The target is an archaeal acyl-CoA thioesterase.

Target sequence: MRQSKPVSASRSILSMQMLPSDANPMGFVHGGTILKLVDTAAAVAAMRHARQTVVSASIDKMDFYHRVFVGDLLILKSSVNYTGRTSMEVGVRIEAEDLKTGKTSHTGSSYVTYVALDDEGEPTEIPEVNPHTKEEKRRWLEGKQRREVRLRLARKRGKA

Starting binder sequence: QTIDLSGYDVDFLKGLSEEQKRKILRKILKFMKEEDSRSEVKDDAGKFLKELGVNVDDMEVLDLVLAVKAVKDEFPDIKDPDELIEIFLKGL

Computed backbone of the complex, before any changes:
Amino acid sequence: MRQSKPVSASRSILSMQMLPSDANPMGFVHGGTILKLVDTAAAVAAMRHARQTVVSASIDKMDFYHRVFVGDLLILKSSVNYTGRTSMEVGVRIEAEDLKTGKTSHTGSSYVTYVALDDEGEPTEIPEVNPHTKEEKRRWLEGKQRREVRLRLARKRGKA
Amino acid sequence: QTIDLSGYDVDFLKGLSEEQKRKILRKILKFMKEEDSRSEVKDDAGKFLKELGVNVDDMEVLDLVLAVKAVKDEFPDIKDPDELIEIFLKGL
Repeated sequence: MRQSKPVSASRSILSMQMLPSDANPMGFVHGGTILKLVDTAAAVAAMRHARQTVVSASIDKMDFYHRVFVGDLLILKSSVNYTGRTSMEVGVRIEAEDLKTGKTSHTGSSYVTYVALDDEGEPTEIPEVNPHTKEEKRRWLEGKQRREVRLRLARKRGKA
Repeated sequence: QTIDLSGYDVDFLKGLSEEQKRKILRKILKFMKEEDSRSEVKDDAGKFLKELGVNVDDMEVLDLVLAVKAVKDEFPDIKDPDELIEIFLKGL
């Protein structure tokens, strides 16, 4: 089997306080602002795992459970869930902290697939991710299933 | 030589005969030698266990594959699969 890295090798945290420019007039942070930051945070996790340039291939899920307000600290926790040969799925946990109270809530989740590229821009092999905790193993199994569904759907459309 | 397997839910093996345990472990080591990815090894291990009539879920199959890999990684100089199997069984 190929070289492997623990989930912790890709773990990254991006934190940013939400400003009025990030929100609508009611003070609710735009979903698009959060999405841009999710893509940034997820790419960092992918690059830490692969130590190569990465490109996004798909966003498989983007869920928002709670509103994020101006003044909140947005916290994006990212790590690689699952690896194929040249691709990986990054999971992003989206939290918001009320800086006055210290209360943190889980406000969203996302799964983004990246492909690693060599210096010529061609897909290149990456290390496998090695899950250790029960939660990391669950994420690996779920990521494998999401990939299998995508590949199955691609075969159905693969008349192309 | 010993290894701590407590991080892996492989207790389903304890209910099997010594012959069945060795058969399973030898087969997984063979899959790991022949295949490129953990995903392929897990799929093949799951199919093999089902053919033997062993009732396991996906987490148990993943943990079995991870546990066998942990033994291999801890003892990289041991090439004889039977030695690796004995180390695994001692840690079970």

Every structure and binding outcome described here was computed, not measured in an experiment.

Round 1 introduced Arg38Phe + Asp43Asn into the binder. The short version: likely no change in binding. Arg38, in the binder's third helix, had hydrogen-bonded to target Val129 and Asn130. Phe38 exchanged those bonds for wider packing, adding target Met1, Glu128, Val129 and Pro131 to the existing Trp140 contact. Asn43 reduced a salt bridge with target Lys144 to a hydrogen bond, but removed a negative charge near target Glu148. Gains and losses may have cancelled, and the starting design remained the running best.

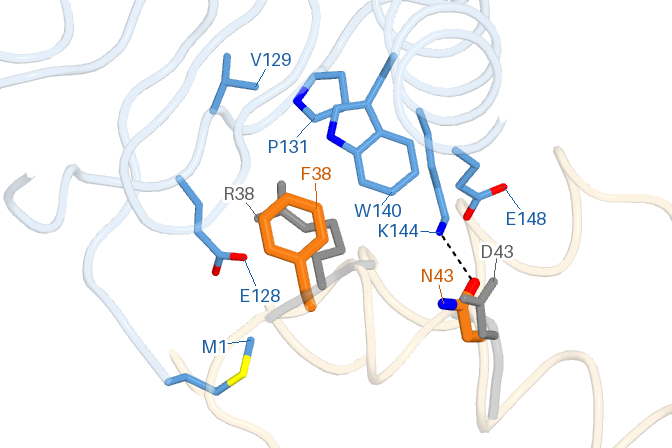
Arg38Phe + Asp43Asn near target Glu128, Trp140, Lys144 and Glu148, with old side chains in gray, new ones in orange and target residues in blue. Throughout, dashed lines are the polar contacts of just the one model drawn; the text counts only contacts that most of the models share.

Round 2 tried Glu18Asp + Arg38Ile. The model suggested that the pair left affinity far higher than before. Position 18, in the second helix, had no steady target contact in either form. Ile38 gave up arginine's bonds to target Val129 and Asn130, kept its backbone hydrogen bond to target Glu128, and packed against Glu128 and Trp140. Binder Asp36 also gained a backbone-to-backbone hydrogen bond with target Arg2. A compact hydrophobic side chain may have let this stretch settle more snugly, although neither mutation was tested alone. Both were carried forward in the new running best.

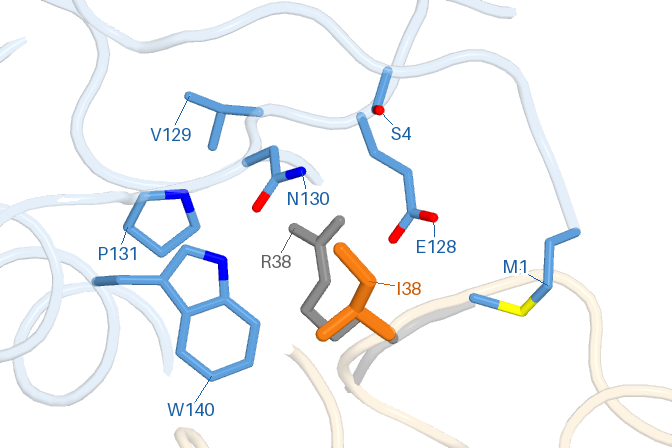
Arg38Ile near target Glu128, Val129, Asn130 and Trp140.

Once Glu35Gln + Asp63Glu was introduced in round 3, the predicted interaction persisted essentially unaltered. Loop position 35 only grazed target Met1, before and after. In the fourth helix, Glu63 packed against target Lys137 and formed a salt bridge with it, just as aspartate had. Either acid evidently could reach the lysine. Neither mutation was kept.

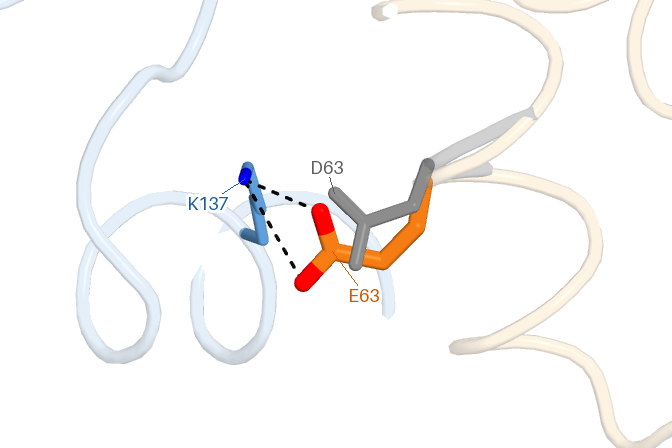
Asp63Glu beside target Lys137.

Round 4 brought Met32Ile + Asp43Glu, which in silico lowered affinity. Ile32, in the second helix, still leaned on target Met1, and Glu43 retained the salt bridge to target Lys144. Nearby, however, binder Ser39 lost its packing against target Tyr82 and its hydrogen bond to Lys144. The longer acid may have disturbed this small polar network, and the pair was dropped.

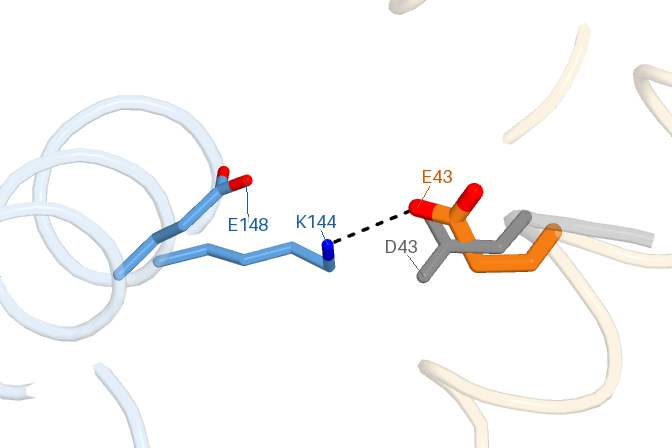
Asp43Glu with target Lys144 and Glu148.

In round 5, the Ser37Gly + Asp58Ser mutant was expected to bind about as avidly as the running best. Loop position 37 merely brushed target Met1 and Glu128 with or without a side chain. In the fourth helix, Ser58 retained only a trace of aspartate's packing against target Leu141. These side chains seemed to contribute little, and the running best stood.

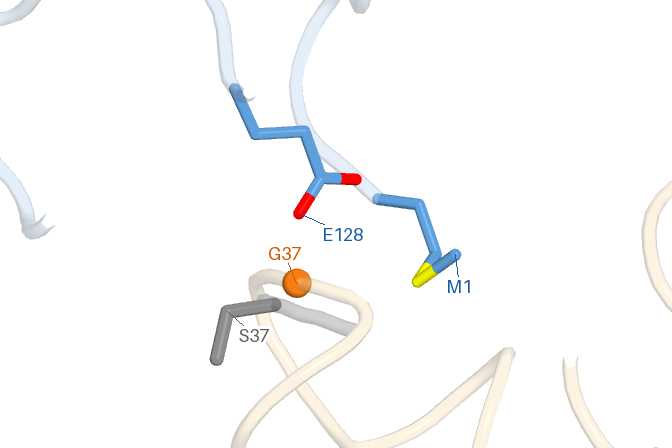
Ser37Gly near target Met1 and Glu128.

Round 6 examined Met32Val + Ile38Lys. Predicted binding was diminished. The shorter Val32 hardly reached target Met1. Lys38 formed a salt bridge with target Glu128 and packed on target Met1 and Trp140, but binder Lys42 lost contact with target Leu141, as did binder Leu66 with target Pro131. An exposed salt bridge often yields little, because both charges must shed water, and here it may not have repaid the lost packing. The mutations were discarded.

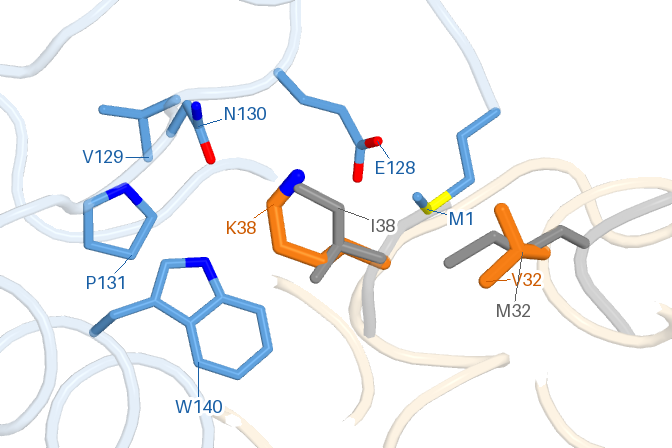
Met32Val + Ile38Lys near target Met1, Glu128, Pro131 and Trp140.

The short version for Lys42Phe + Asp63Glu, in round 7: likely better binding. Lys42, in the third helix, had lain against target Trp140 and Leu141. Phe42 kept those contacts and extended to target Lys144. An aromatic ring is a natural partner for tryptophan, leucine and the hydrocarbon stem of lysine, and it brings no charge to that greasy patch. Glu63 preserved the contacts with target Lys137, as in round 3. The visible change was therefore at position 42, though its effect was not isolated. This design, with both mutations, became the running best.

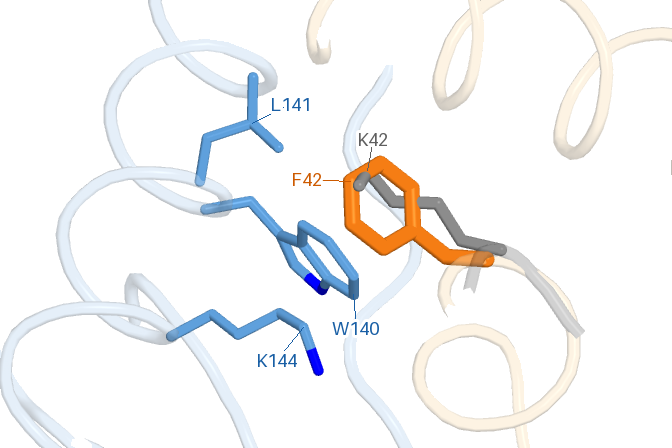
Lys42Phe against target Trp140, Leu141 and Lys144.

For round 8, the model suggested that Met32Arg + Ile38Thr left affinity lower than before. Position 32 exchanged a glancing contact with target Met1 for one with target Glu128. Thr38 added a hydrogen bond to Glu128 and still touched target Trp140, but lost the packing that isoleucine now made with Glu128 and target Asn130. Binder Asp36 also lost its backbone bond to target Arg2, and binder Val41 left Met1. Threonine's branched shape apparently did not suffice in this pairing, which was set aside.

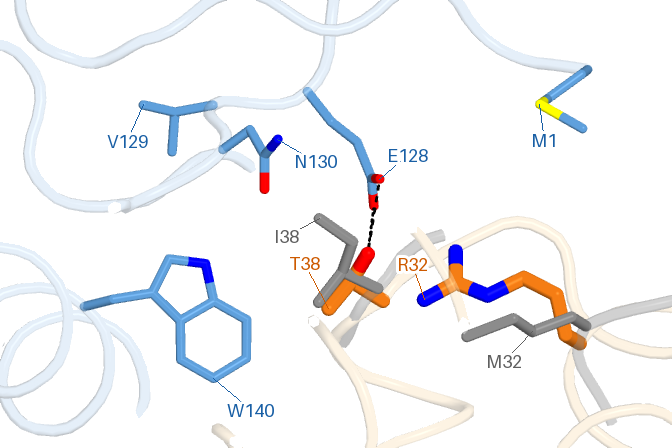
Met32Arg + Ile38Thr near target Met1, Glu128, Asn130 and Trp140.

With Ser37Arg + Glu63Asp in round 9, the modelled interaction weakened. Where serine had made little contact, Arg37 hydrogen-bonded to the backbone of target Thr83 and Gly84, but placed its positive charge near target Arg2. Asp63 maintained the salt bridge to target Lys137. Binder Ile38 lost its packing on target Asn130, and binder Ser39 its bond to target Lys144. Repulsion and a shifted fit may have outweighed the new bonds, so nothing was kept.

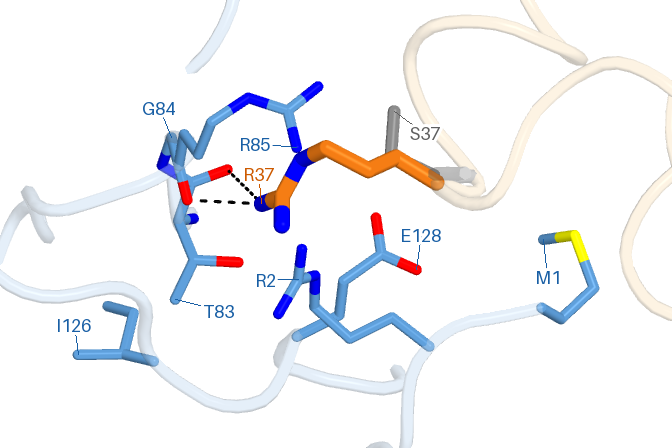
Ser37Arg near target Arg2, Thr83, Gly84 and Glu128.

In silico, round 10's Tyr8Leu + Asp43Lys lowered affinity sharply. Loop position 8 barely met the target in either form. Lys43 had no steady contact, so the salt bridge to target Lys144 vanished, along with binder Ser39's bond to that residue. Binder Gly7 lost its backbone bond to target Lys137, while binder Asp9 gained a salt bridge with target Lys134. A positive charge plausibly suited the neighborhood of Lys144 poorly, and the pair was rejected.

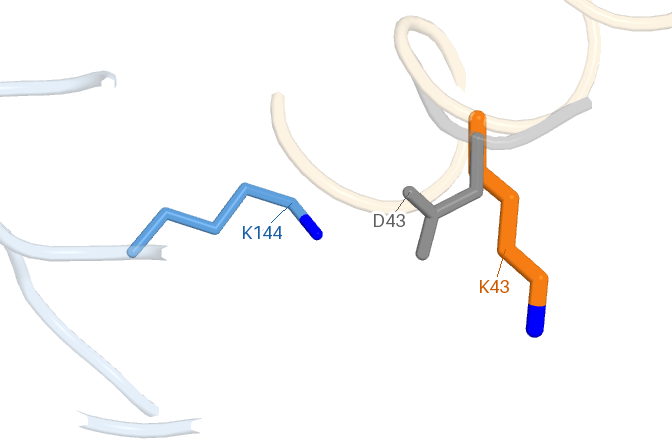
Asp43Lys beside target Lys144.

The Phe42Glu + Leu62Trp mutant of round 11 was predicted to bind far less avidly than the running best. It could not be placed reliably on the target, so its contacts are unknown. Phe42 and Leu62, the latter in the fourth helix, had both covered target Trp140 and Leu141. A charge on that hydrophobic surface, an oversized ring, or both could have spoiled the fit. Neither mutation went forward.

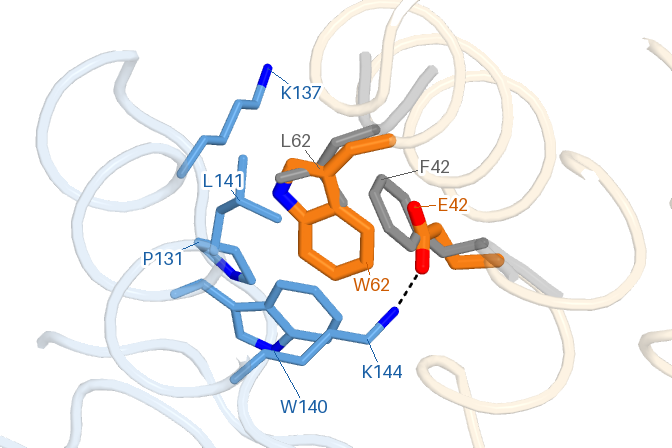
Phe42Glu + Leu62Trp with target Lys137, Trp140, Leu141 and Lys144.

Round 12 examined Ile38Glu + Val41Arg, and computed binding was diminished. Glu38 kept the backbone bond to target Glu128 but set one negative charge beside another. Arg41, in the third helix, traded valine's packing on target Met1 for a salt bridge with Glu128. Binder Asp36 lost its bond to target Arg2, and binder Ser39 its packing on target Trp140. The new charge pair seemingly could not offset these costs, and the running best was unchanged.

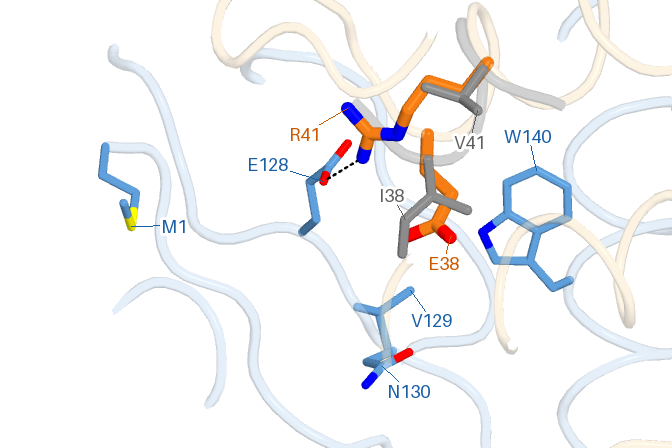
Ile38Glu + Val41Arg near target Met1, Glu128 and Trp140.

Round 13 tested Glu63Gln + Lys69Glu. In short: likely much worse binding. Gln63 still packed on target Lys137, but offered a neutral hydrogen bond in place of the salt bridge. In the same helix, Lys69 had rested on target Met1, whereas Glu69 sat close to the like charge of target Glu128. Binder Ile38 and Val41 also lost some packing. Both mutations plausibly worsened the charge match, and both were dropped.

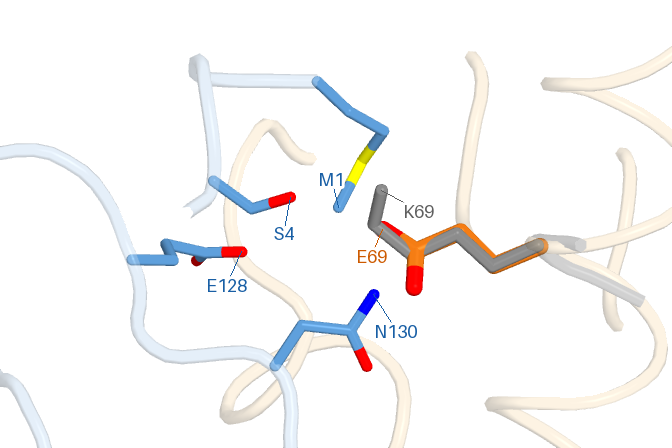
Lys69Glu near target Met1, Ser4, Glu128 and Asn130.

The model suggested that Ile38Gln + Ser39Leu, in round 14, left affinity far lower than before. Gln38 hydrogen-bonded to the backbone of target Val129 but stopped packing on target Glu128 and Asn130. Ser39 had hydrogen-bonded to target Tyr82 and Lys144 while nestling against target Trp140. Leu39, lacking a hydroxyl, only packed on Lys144. The polar and nonpolar side chains may have been the wrong way round for these neighboring sites, and the pair was not retained.

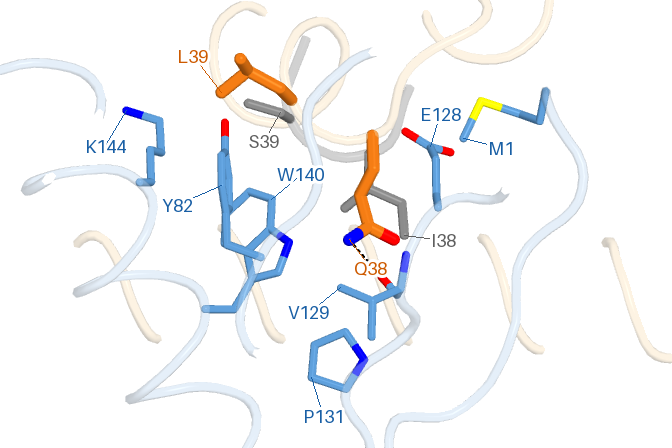
Ile38Gln + Ser39Leu near target Tyr82, Glu128, Val129, Trp140 and Lys144.

Once Glu63Gly + Leu66Tyr was introduced in round 15, the predicted interaction weakened greatly. Gly63 lost the salt bridge and most of the contact with target Lys137, and glycine also tends to destabilize helices. Tyr66, one turn along, reached target Val129 and Asn130 and stayed on target Pro131, but gave up leucine's packing on Lys137. Binder Gly7 and Asp36 lost their backbone bonds to the target. Scattered new contacts apparently could not replace the grip on Lys137, so the running best stayed.

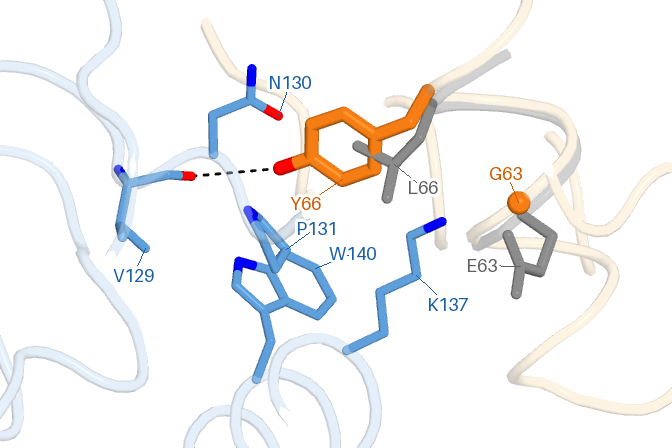
Glu63Gly + Leu66Tyr near target Val129, Asn130, Pro131 and Lys137.

In round 16, Ile38Met + Leu62Asn lowered affinity sharply in silico. No trustworthy bound arrangement emerged, so new contacts could not explain the result. Methionine is more flexible than the isoleucine that had packed on target Glu128, Asn130 and Trp140. Asparagine put a polar amide where leucine had covered target Lys137, Trp140 and Leu141. Either could have cost hydrophobic fit, and neither was kept.

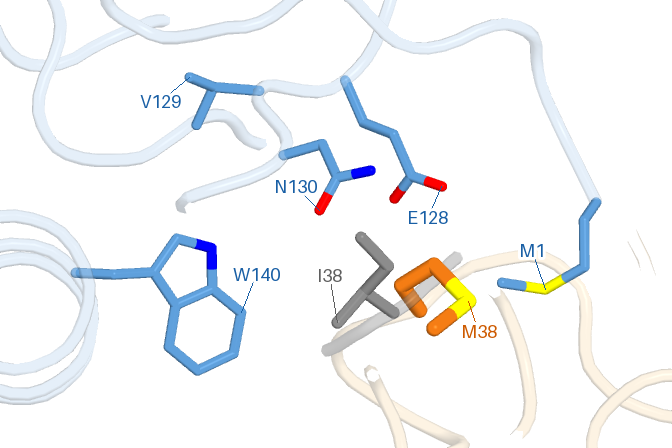
Ile38Met, laid onto the earlier design's pose, near target Glu128, Asn130 and Trp140.

The Ile38Lys + Asp58Glu mutant of round 17 was expected to bind less avidly than the running best. Glu58 packed on target Leu141 as aspartate had. Lys38 again formed a salt bridge with target Glu128, but lost isoleucine's packing on Glu128 and target Asn130, while binder Val41 slipped off target Met1. As in round 6, the added charge pair seemed a poor exchange for packing, and the mutations were discarded.

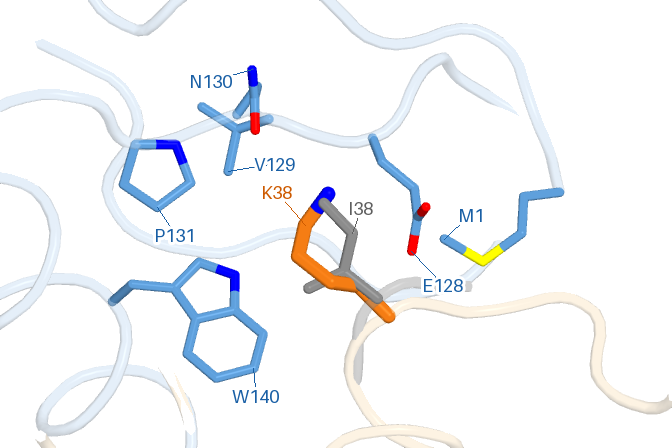
Ile38Lys near target Met1, Glu128, Asn130 and Trp140.

The best design overall came from round 7 and carried Glu18Asp + Arg38Ile + Lys42Phe + Asp63Glu. It was predicted to bind far better than the starting design, with a confidently modelled interface.

Final binder sequence: QTIDLSGYDVDFLKGLSDEQKRKILRKILKFMKEEDSISEVFDDAGKFLKELGVNVDDMEVLELVLAVKAVKDEFPDIKDPDELIEIFLKGL

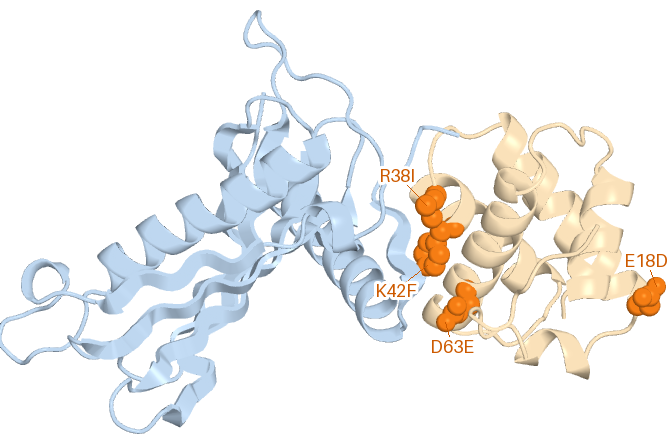
The whole final complex, with the target in pale blue, the binder in pale orange and side chains that differ from the start as orange spheres.

For this target, the predictions favor a hydrophobic center with matched polar groups around it. Binder Phe42, Met59 and Leu62 covered the target helix bearing Lys137, Trp140 and Leu141, while binder Leu66 bridged Lys137 and target Pro131. Binder position 38 did best with the compact, nonpolar isoleucine beside target Trp140, its backbone bonded to target Glu128. At the edges, the predictions favor an acid at binder position 63 for target Lys137, and a small hydroxyl at 39 for target Tyr82 and Lys144. Binder position 43 suited aspartate, with asparagine apparently tolerated. Backbone bonds from binder Gly7 to target Lys137 and from binder Asp36 to target Arg2 also appear worth preserving.

Because mutations came in pairs, what to avoid is an inference. The predictions disfavor a charge on the Trp140 and Leu141 patch, a bulky or polar replacement for binder Leu62, acids near target Glu128, and bases near target Arg2 or Lys144. They also caution against buying a new hydrogen bond or salt bridge at the expense of existing packing.